The target is a four helix bundle protein from Flavobacteriaceae.

Target sequence: MSSPEAHHPSGNIVTHLEVYKRAISLFKMSRHLATYITDNKDINNMYQSGNTSDSYSLQLVMDSMSLAPDIAEASITYDSKLKRYRIRRMKKTLIRIYRYCDYLEKRYEHSRDYVALLRKEIAHYRKAHNTWENNLLKK

Starting binder sequence: MYFEFDDFVIDLIYFTKGFIKELAKLIKYFQRKRKKNKDDDEDDKDRRFERRAKRILKFLLALIEFYQSIKKEK

Co-folded model of the target and the binder:
Amino acid sequence: MSSPEAHHPSGNIVTHLEVYKRAISLFKMSRHLATYITDNKDINNMYQSGNTSDSYSLQLVMDSMSLAPDIAEASITYDSKLKRYRIRRMKKTLIRIYRYCDYLEKRYEHSRDYVALLRKEIAHYRKAHNTWENNLLKK
Amino acid sequence: MYFEFDDFVIDLIYFTKGFIKELAKLIKYFQRKRKKNKDDDEDDKDRRFERRAKRILKFLLALIEFYQSIKKEK
Repeated sequence: MSSPEAHHPSGNIVTHLEVYKRAISLFKMSRHLATYITDNKDINNMYQSGNTSDSYSLQLVMDSMSLAPDIAEASITYDSKLKRYRIRRMKKTLIRIYRYCDYLEKRYEHSRDYVALLRKEIAHYRKAHNTWENNLLKK
Repeated sequence: MYFEFDDFVIDLIYFTKGFIKELAKLIKYFQRKRKKNKDDDEDDKDRRFERRAKRILKFLLALIEFYQSIKKEK
């Protein structure tokens, strides 16, 4: 059931969307994978590390977490050109997330099962995103 | 879809409280680094990460505040 209040902060209305739920799930899985890869580093330690694998792990976490606010922002954007730009940027973010998955999977064979689960969640997100985008861009 | 929303939001808030602390640490790191190095030494990569961290932190705090506001009204 959607929120009954028309004046809710955009976050509440957006949190009922399937694409938003999938973006958060993707972030949670990404954060767990990063914990495993980096041996329990927080993002500050990942940033300061200088290690390539920690850098990819950090980027995965930050990019995956960016999807939720991006969805919220695009959902309330009325200008057609700006809305399309924001959606395009989200698609570029997803392409980078695939690249991070490819790198981490090849470098850490023990993470293959985690990355496979993450790829499945990315697929769920993509399906929800396409439905959301089509609805958002209709007149 | 009434009741998956409440469980999802509760789980989200619990999970993200730890990440909010991580974001705060990262932002403090950038603030201290700026004080040490003066403006001319600031890295564009650092500025990009700090901006992203602040945006995400602001979003998460607003989400938690909104949820707490709804819960208090009920």

All structures and binding effects described here are computed predictions, and none has been measured.

Problem: The binder's Phe30, in helix 1, rests against target Tyr47, and its Ile56, in helix 2, against target Met62 and Met65. What do F30Y and I56R do to the starting design?

Solution: They are predicted to weaken binding greatly, and the binder cannot be placed reliably. Putting a charge against the methionines may be costly, though neither mutation is tested alone. The start remains the parent, the best design so far.

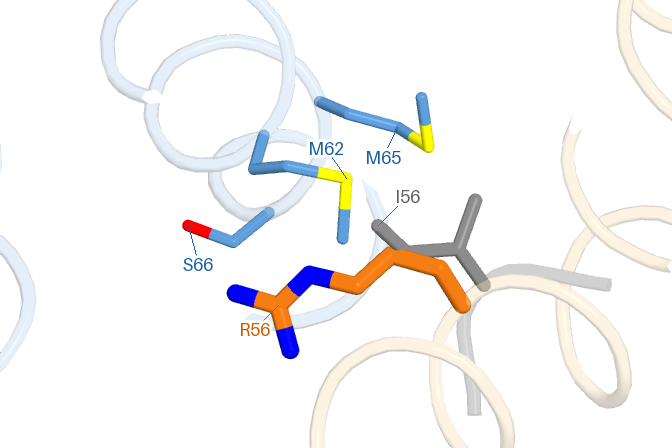
I56R near target Met62, Met65 and Ser66, with the old side chain gray, the new one orange and target residues blue. In every panel, a dashed line is a polar contact in that particular model; a bond that most other predictions lack is treated as absent in the text.

Problem: In helix 1, binder Glu22 forms a salt bridge with target Arg31 and a hydrogen bond to the target's Ile43 backbone. Binder Tyr29 lies against target Tyr47 and Gln48. How do E22L and Y29H fare?

Solution: The pair is expected to hurt badly, leaving no trustworthy model of the complex. Leucine can make neither of glutamate's polar bonds, a plausible cause.

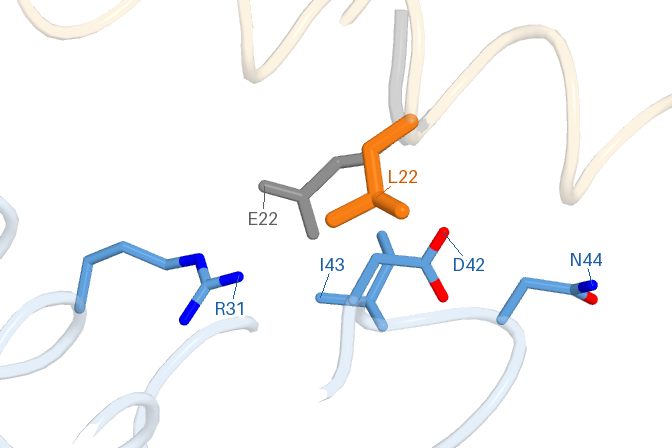
E22L laid onto the parent's pose, near target Arg31, Asp42 and Ile43.

Problem: Binder Phe15 covers target Phe27, Lys28, Arg31 and His32, while binder Phe59 covers target Tyr20, Met65, Ala68 and Pro69. What happens with F15I and F59S?

Solution: Predicted binding hardly changes, and the parent stays. The binder shifts, with Ile15 touching target Ile24, Phe27 and Lys28, and Ser59 only target Pro69. New backbone hydrogen bonds with target Asn44 may offset the lost ring contacts.

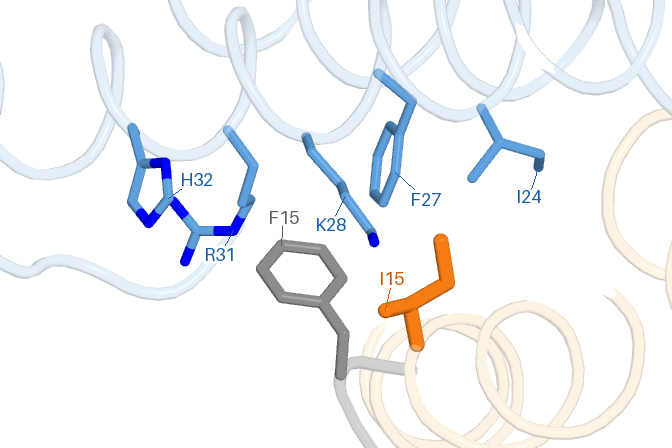
F15I with target Ile24, Phe27, Lys28, Arg31 and His32.

Problem: In helix 1, binder Phe5 grazes target Lys21, and binder Leu23 sits against target Ile43. What is the effect of F5L and L23F?

Solution: Binding is predicted to weaken. Leu5 only brushes target His16. Phe23 adds target Met62 and Met65, but the binder's Phe19 and Leu26 each lose a contact, so the ring may crowd its neighbors.

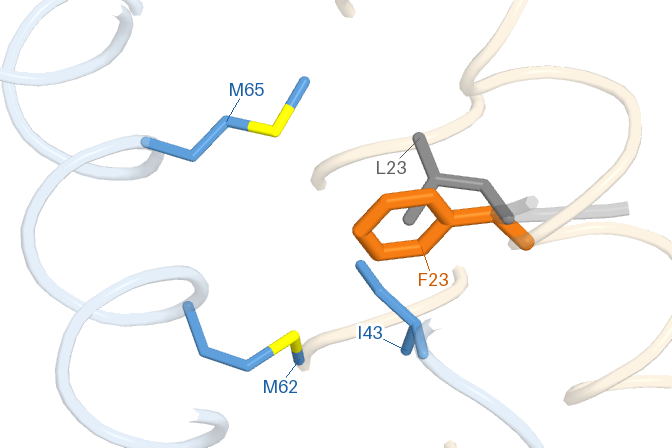
L23F with target Ile43, Met62 and Met65.

Problem: Binder Phe19 nestles among target Phe27, Arg31, Ile43, Val61 and Met65. Binder Lys25 pairs with target Asp42, and binder Leu63 skims target Thr15 and Tyr20. What follows from F19Y, K25Q and L63M?

Solution: This design is expected to hurt binding. Tyr19 hydrogen-bonds to target Arg31 but leaves target Ile43, Val61 and Met65, suggesting that a hydroxyl suits this greasy patch poorly. The salt bridges from binder positions 22 and 25 also vanish, and Met63 finds no lasting partner.

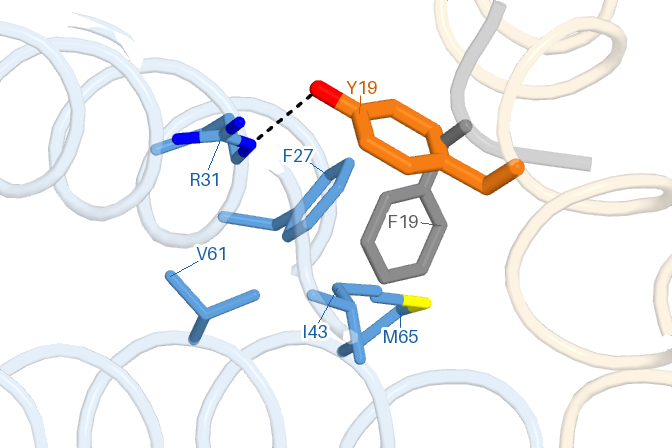
F19Y with target Phe27, Arg31, Ile43, Val61 and Met65.

Problem: In helix 2, binder Phe49 touches target Tyr47, Leu58 and Gln59, and binder Ile56 touches target Met62 and Met65. What do F49L and I56L do?

Solution: They are predicted to strengthen binding, and this design becomes the parent. Leu49 contacts target Tyr47 and Met62, Leu56 keeps both methionines, and binder Arg52 gains a hydrogen bond to the target's Met62 backbone. The leucines may fit better around that methionine, though their contributions cannot be separated.

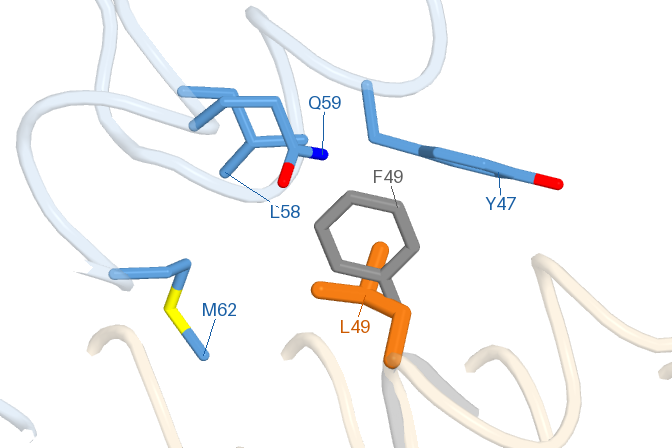
F49L with target Tyr47, Leu58, Gln59 and Met62.

Problem: Binder Glu22 pairs with target Arg31, Tyr29 meets target Tyr47 and Gln48, and Arg52 bonds to target Gln59, Met62 and Asp63. How does the parent respond to E22D, Y29N and R52Q?

Solution: Weaker binding is predicted, with a shifted pose. Asn29 hydrogen-bonds to target Asn44, and Gln52 to target Met62, Asp63 and Ser66. The shorter Asp22 loses the salt bridge and sits near the target's like-charged Asp42, a likely penalty.

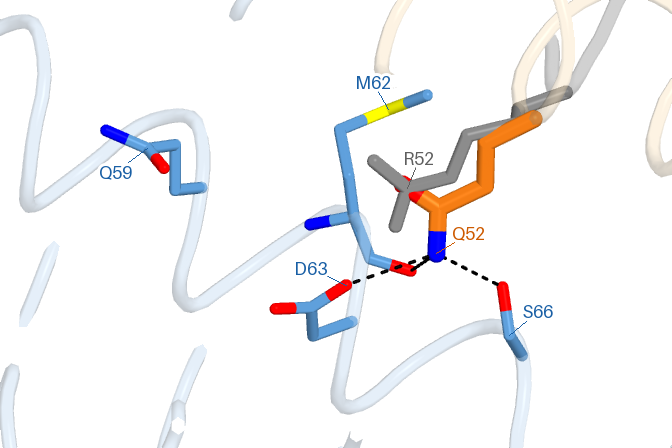
R52Q with target Gln59, Met62, Asp63 and Ser66.

Problem: In helix 2, binder Arg52 pairs with target Asp63, Leu60 leans on target Met65, and Leu63 has no regular partner. What comes of R52Q, L60V and L63H?

Solution: Together they are expected to hurt. Gln52 replaces the salt bridge with hydrogen bonds, and His63 bonds to target Tyr20. The smaller Val60 scarcely reaches target Met65, so lost hydrophobic contact may be responsible.

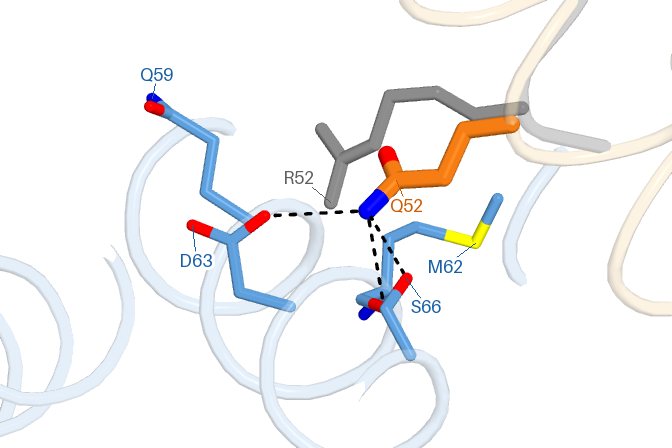
R52Q beside target Gln59, Met62, Asp63 and Ser66.

Problem: Binder Tyr2 and Lys33 lightly touch target Ser3 and Tyr47, respectively, while binder Glu22 holds target Arg31. What about Y2I, E22Q and K33Y?

Solution: Predicted binding weakens sharply. Ile2 and Tyr33 make no lasting contacts, and Gln22 keeps the hydrogen bond to target Ile43 but lacks the charge for a salt bridge. That loss may drive the shift in pose, which brings binder Arg48 and Arg52 near the target's like-charged Arg96.

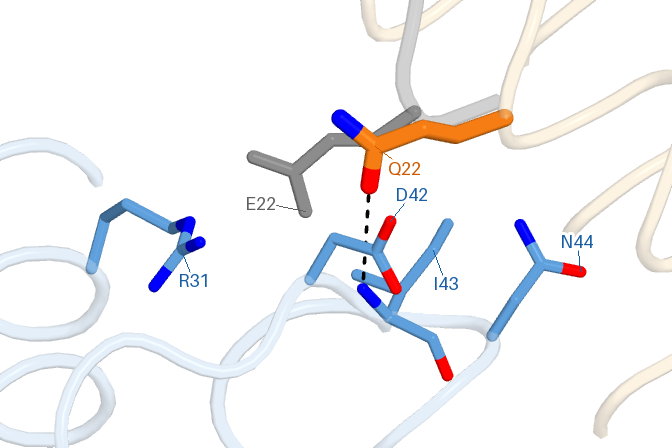
E22Q with target Arg31, Asp42, Ile43 and Asn44.

Problem: Binder Tyr29 lies against target Tyr47 and Gln48, while binder Leu63 is largely free of the target. What do Y29N and L63H change?

Solution: Little difference in binding is expected, so neither is kept. Asn29 hydrogen-bonds to target Asn44, and His63 to target Tyr20. These gains may balance the loss of the ring's contacts and of binder Lys25's salt bridge.

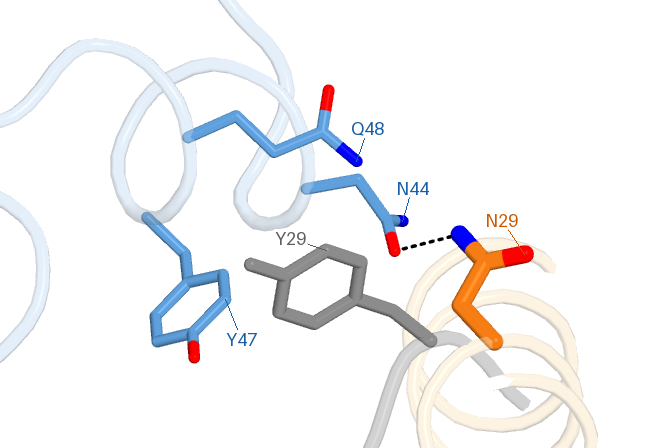
Y29N with target Asn44, Tyr47 and Gln48.

Problem: Binder Glu22 pairs with target Arg31. On helix 2, binder Arg55 lies over target Pro69 and pairs with target Asp70 and Glu73. What happens with E22A and R55A?

Solution: The mutations are expected to hurt severely, and no dependable pose emerges. Alanine cannot form salt bridges, so each helix probably loses a charged anchor.

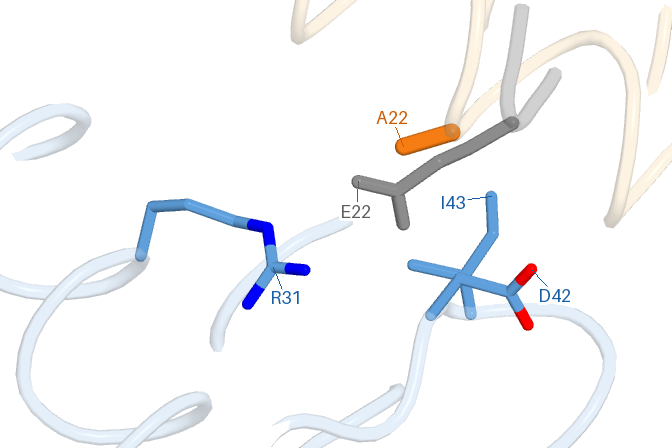
E22A laid onto the parent's pose, near target Arg31, Asp42 and Ile43.

Problem: Binder Glu4 pairs with target Lys21, Phe8 touches target Tyr20, Lys21 and Ile24, and Asp46 hydrogen-bonds to target Tyr47. How do E4R, F8M and D46E fare?

Solution: Binding is predicted to stay about level, and the parent stands. Arg4 gives up the salt bridge, Met8 contacts target Thr15, Tyr20 and Lys21, and Glu46 preserves the hydrogen bond. The last two appear to be adequate substitutes.

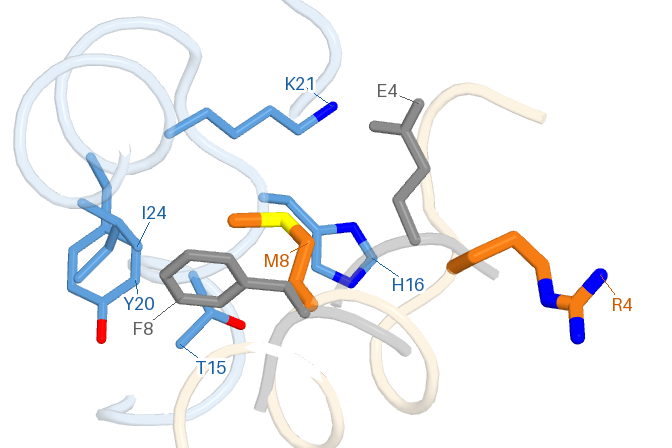
F8M and E4R with target Thr15, His16, Tyr20, Lys21 and Ile24.

Problem: Along helix 2, binder Asp46 bonds to target Tyr47, Ala53 grazes target Met62, and Arg55 pairs with target Asp70 and Glu73. What is the effect of D46P, A53V and R55Q?

Solution: A large loss of binding is predicted. The pose moves, Pro46 loses the hydrogen bond, Val53 adds little, and Gln55 disengages from the target. The missing salt bridges are a likely cause, and proline may also disturb the helix.

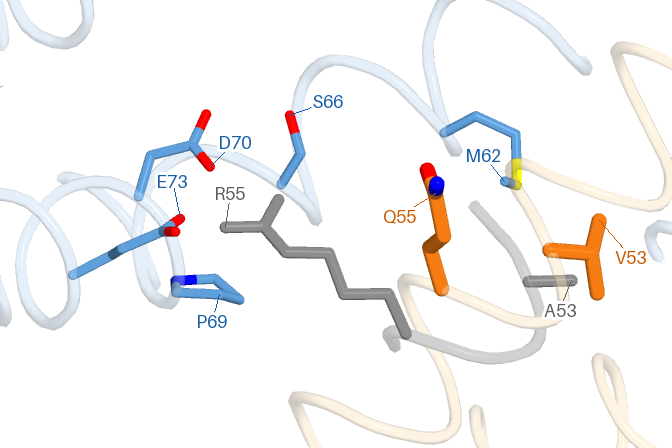
R55Q and A53V with target Met62, Ser66, Pro69, Asp70 and Glu73.

Problem: Binder Asp46 bonds to target Tyr47, and binder Phe59 covers target Met65, Ala68 and Pro69. What do D46N and F59H do?

Solution: They are predicted to weaken binding markedly. Asn46 keeps its bond, but His59 retains only target Pro69, and binder Arg52 leaves target Met62 as the pose shifts. Since serine at 59 is tolerated alongside F15I, lost ring contacts do not fully explain this.

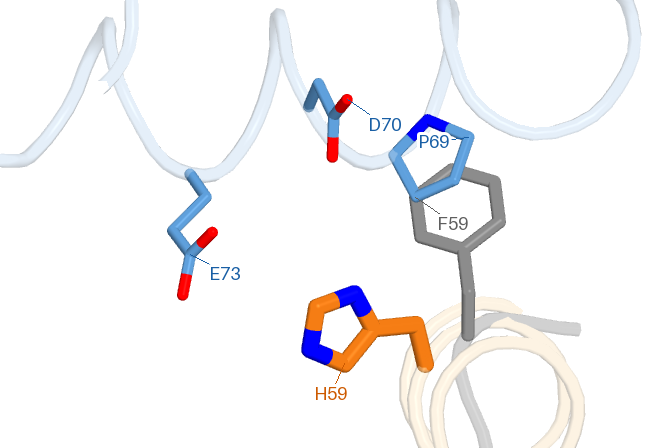
F59H near target Pro69, Asp70 and Glu73, with the old binder laid onto the new pose.

Problem: In helix 1, binder Phe15 rests on target Phe27 and Lys28, and binder Tyr29 on target Tyr47 and Gln48. What follows from F15H and Y29L?

Solution: This pair is expected to hurt. Leu29 keeps both partners, while His15 hydrogen-bonds to target Lys28 but leaves target Phe27. The binder shifts, drawing its Phe8 and Leu12 off target Ile24, which suggests that position 15 prefers a nonpolar side chain.

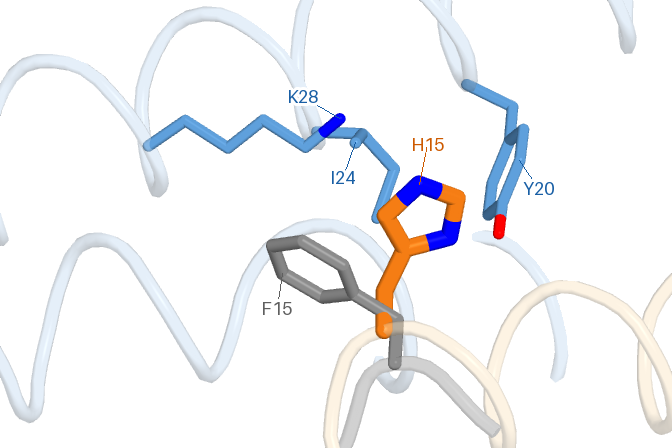
F15H near target Tyr20, Ile24 and Lys28, with the old binder laid onto the new pose.

Problem: Binder Tyr14 and Ile70 have no regular target partners, while binder Arg52 bonds to target Gln59, Met62 and Asp63. How do Y14R, R52Q and I70E fare?

Solution: The trio is predicted to strengthen binding and gives the new parent. Gln52 hydrogen-bonds to target Asp63, Ser66 and the Met62 backbone. Binder Lys33 gains a bond to target Tyr47, and binder Leu56 reaches target Ser66. Arg14 and Glu70 stay clear of the target, though their charges may suit exposed sites. R52Q also appears in two poorer designs, so it cannot take the credit alone.

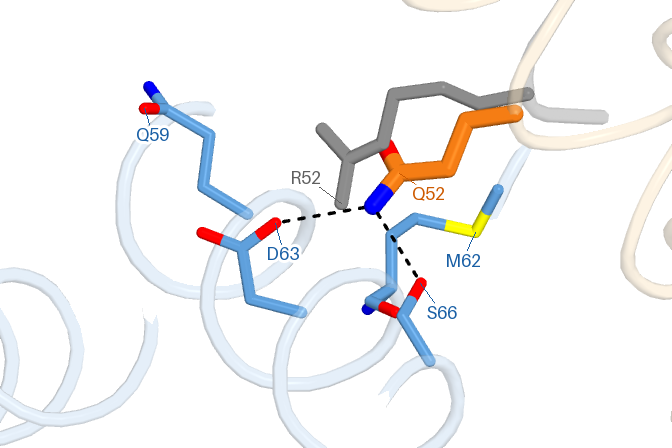
R52Q among target Gln59, Met62, Asp63 and Ser66.

Problem: Binder Leu23 touches target Ile43 and Met62, Phe59 covers target Tyr20, Met65, Ala68 and Pro69, and Leu63 skims target Thr15 and Tyr20. What comes of L23Q, F59R and L63H?

Solution: Much weaker binding is expected. Arg59 pairs with target Asp70 and Glu73, and His63 bonds to target Tyr20. However, Gln23 and binder Leu49 lose target Met62, and binder Gln52 loses hydrogen bonds, which probably outweighs the gains.

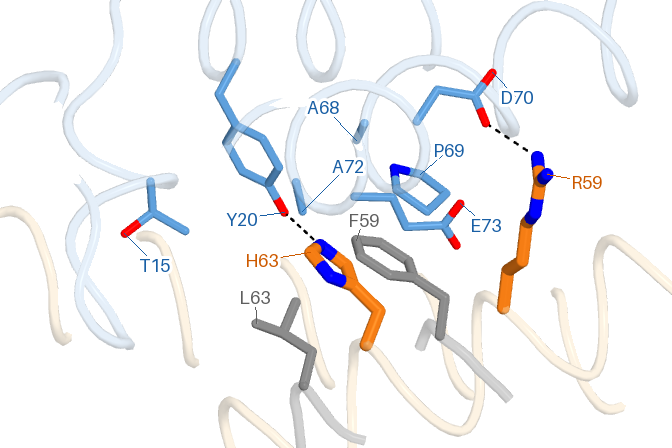
F59R and L63H with target Tyr20, Pro69, Asp70 and Glu73.

Problem: Binder Arg48 has no steady partner, Phe59 lies on the patch around target Pro69, and Leu63 skims target Tyr20. What happens with R48K, F59R and L63H?

Solution: These are predicted to weaken binding. Lys48 stays free, Arg59 pairs with target Asp70 and Glu73, and His63 meets target Pro69 and Ala72. The pose shifts and the binder's hold on target Met62 again loosens, perhaps because Arg59 pulls helix 2 toward the acids.

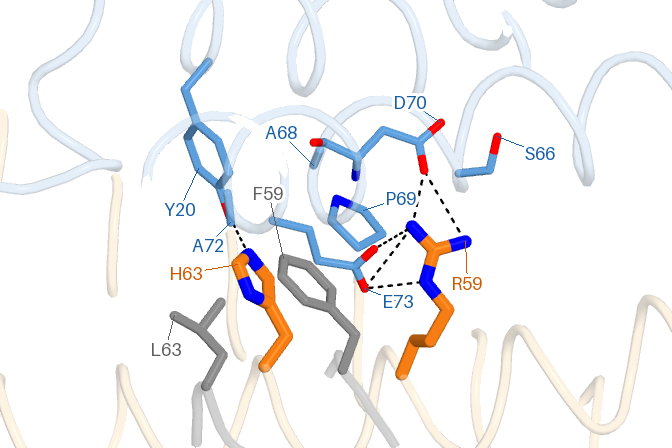
F59R and L63H with target Pro69, Asp70, Ala72 and Glu73.

Problem: In helix 2, binder Leu63 brushes target Thr15 and Tyr20, and binder Ile64 makes no lasting contact. What do L63H and I64L do?

Solution: Predicted binding is essentially unchanged, so the parent stays. His63 hydrogen-bonds to target Tyr20 and Leu64 remains free. A bond at the rim may merely replace one to water.

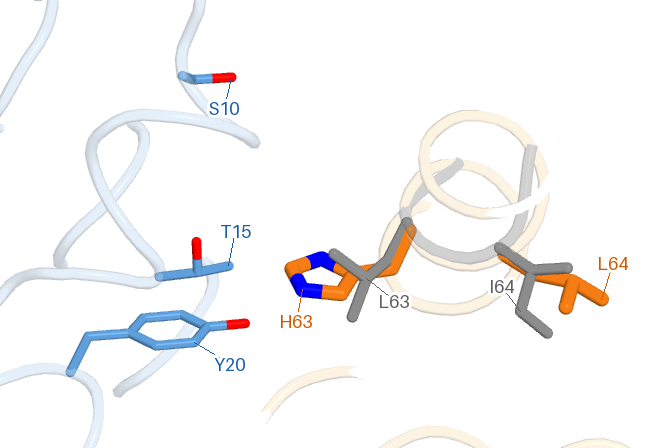
L63H and I64L with target Ser10, Thr15 and Tyr20.

The best design overall carries Y14R, F49L, R52Q, I56L and I70E. It is predicted to bind more strongly than the start, with a confidently modelled interface.

Final binder sequence: MYFEFDDFVIDLIRFTKGFIKELAKLIKYFQRKRKKNKDDDEDDKDRRLERQAKRLLKFLLALIEFYQSEKKEK

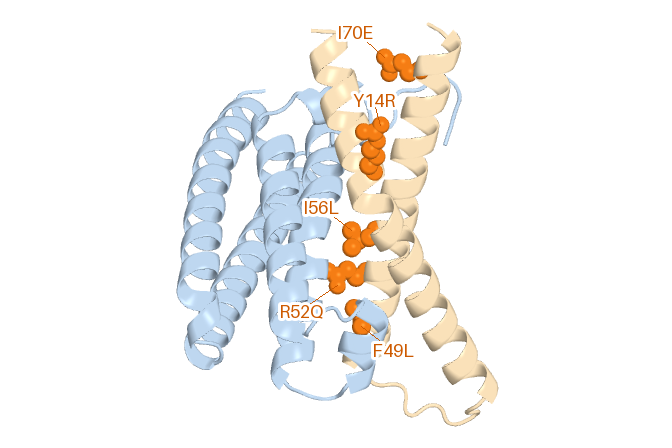
The final complex, with the target pale blue, the binder pale orange and the mutated side chains as orange spheres.

Against this target, the predictions favor a hydrophobic core flanked by charged anchors. Binder Phe19 and Leu23 cover the region around target Ile43, a nonpolar residue at 15 meets target Phe27, and binder Leu49 and Leu56 surround target Met62. The anchors are binder Glu22, facing target Arg31, and binder Arg55, facing target Asp70 and Glu73. Every design that replaces either is predicted to bind less well, although each carries other mutations too.

Glutamine at binder position 52 can supply hydrogen bonds, an acid at 46 suits target Tyr47, and positions 8, 29 and 63 appear more forgiving. The predictions argue against polar groups at 15, 19, 23 or 56, a ring at 23, a smaller residue at 60, and histidine or arginine at 59. New contacts seem to be of little use when they loosen the hydrophobic core or cost an anchor.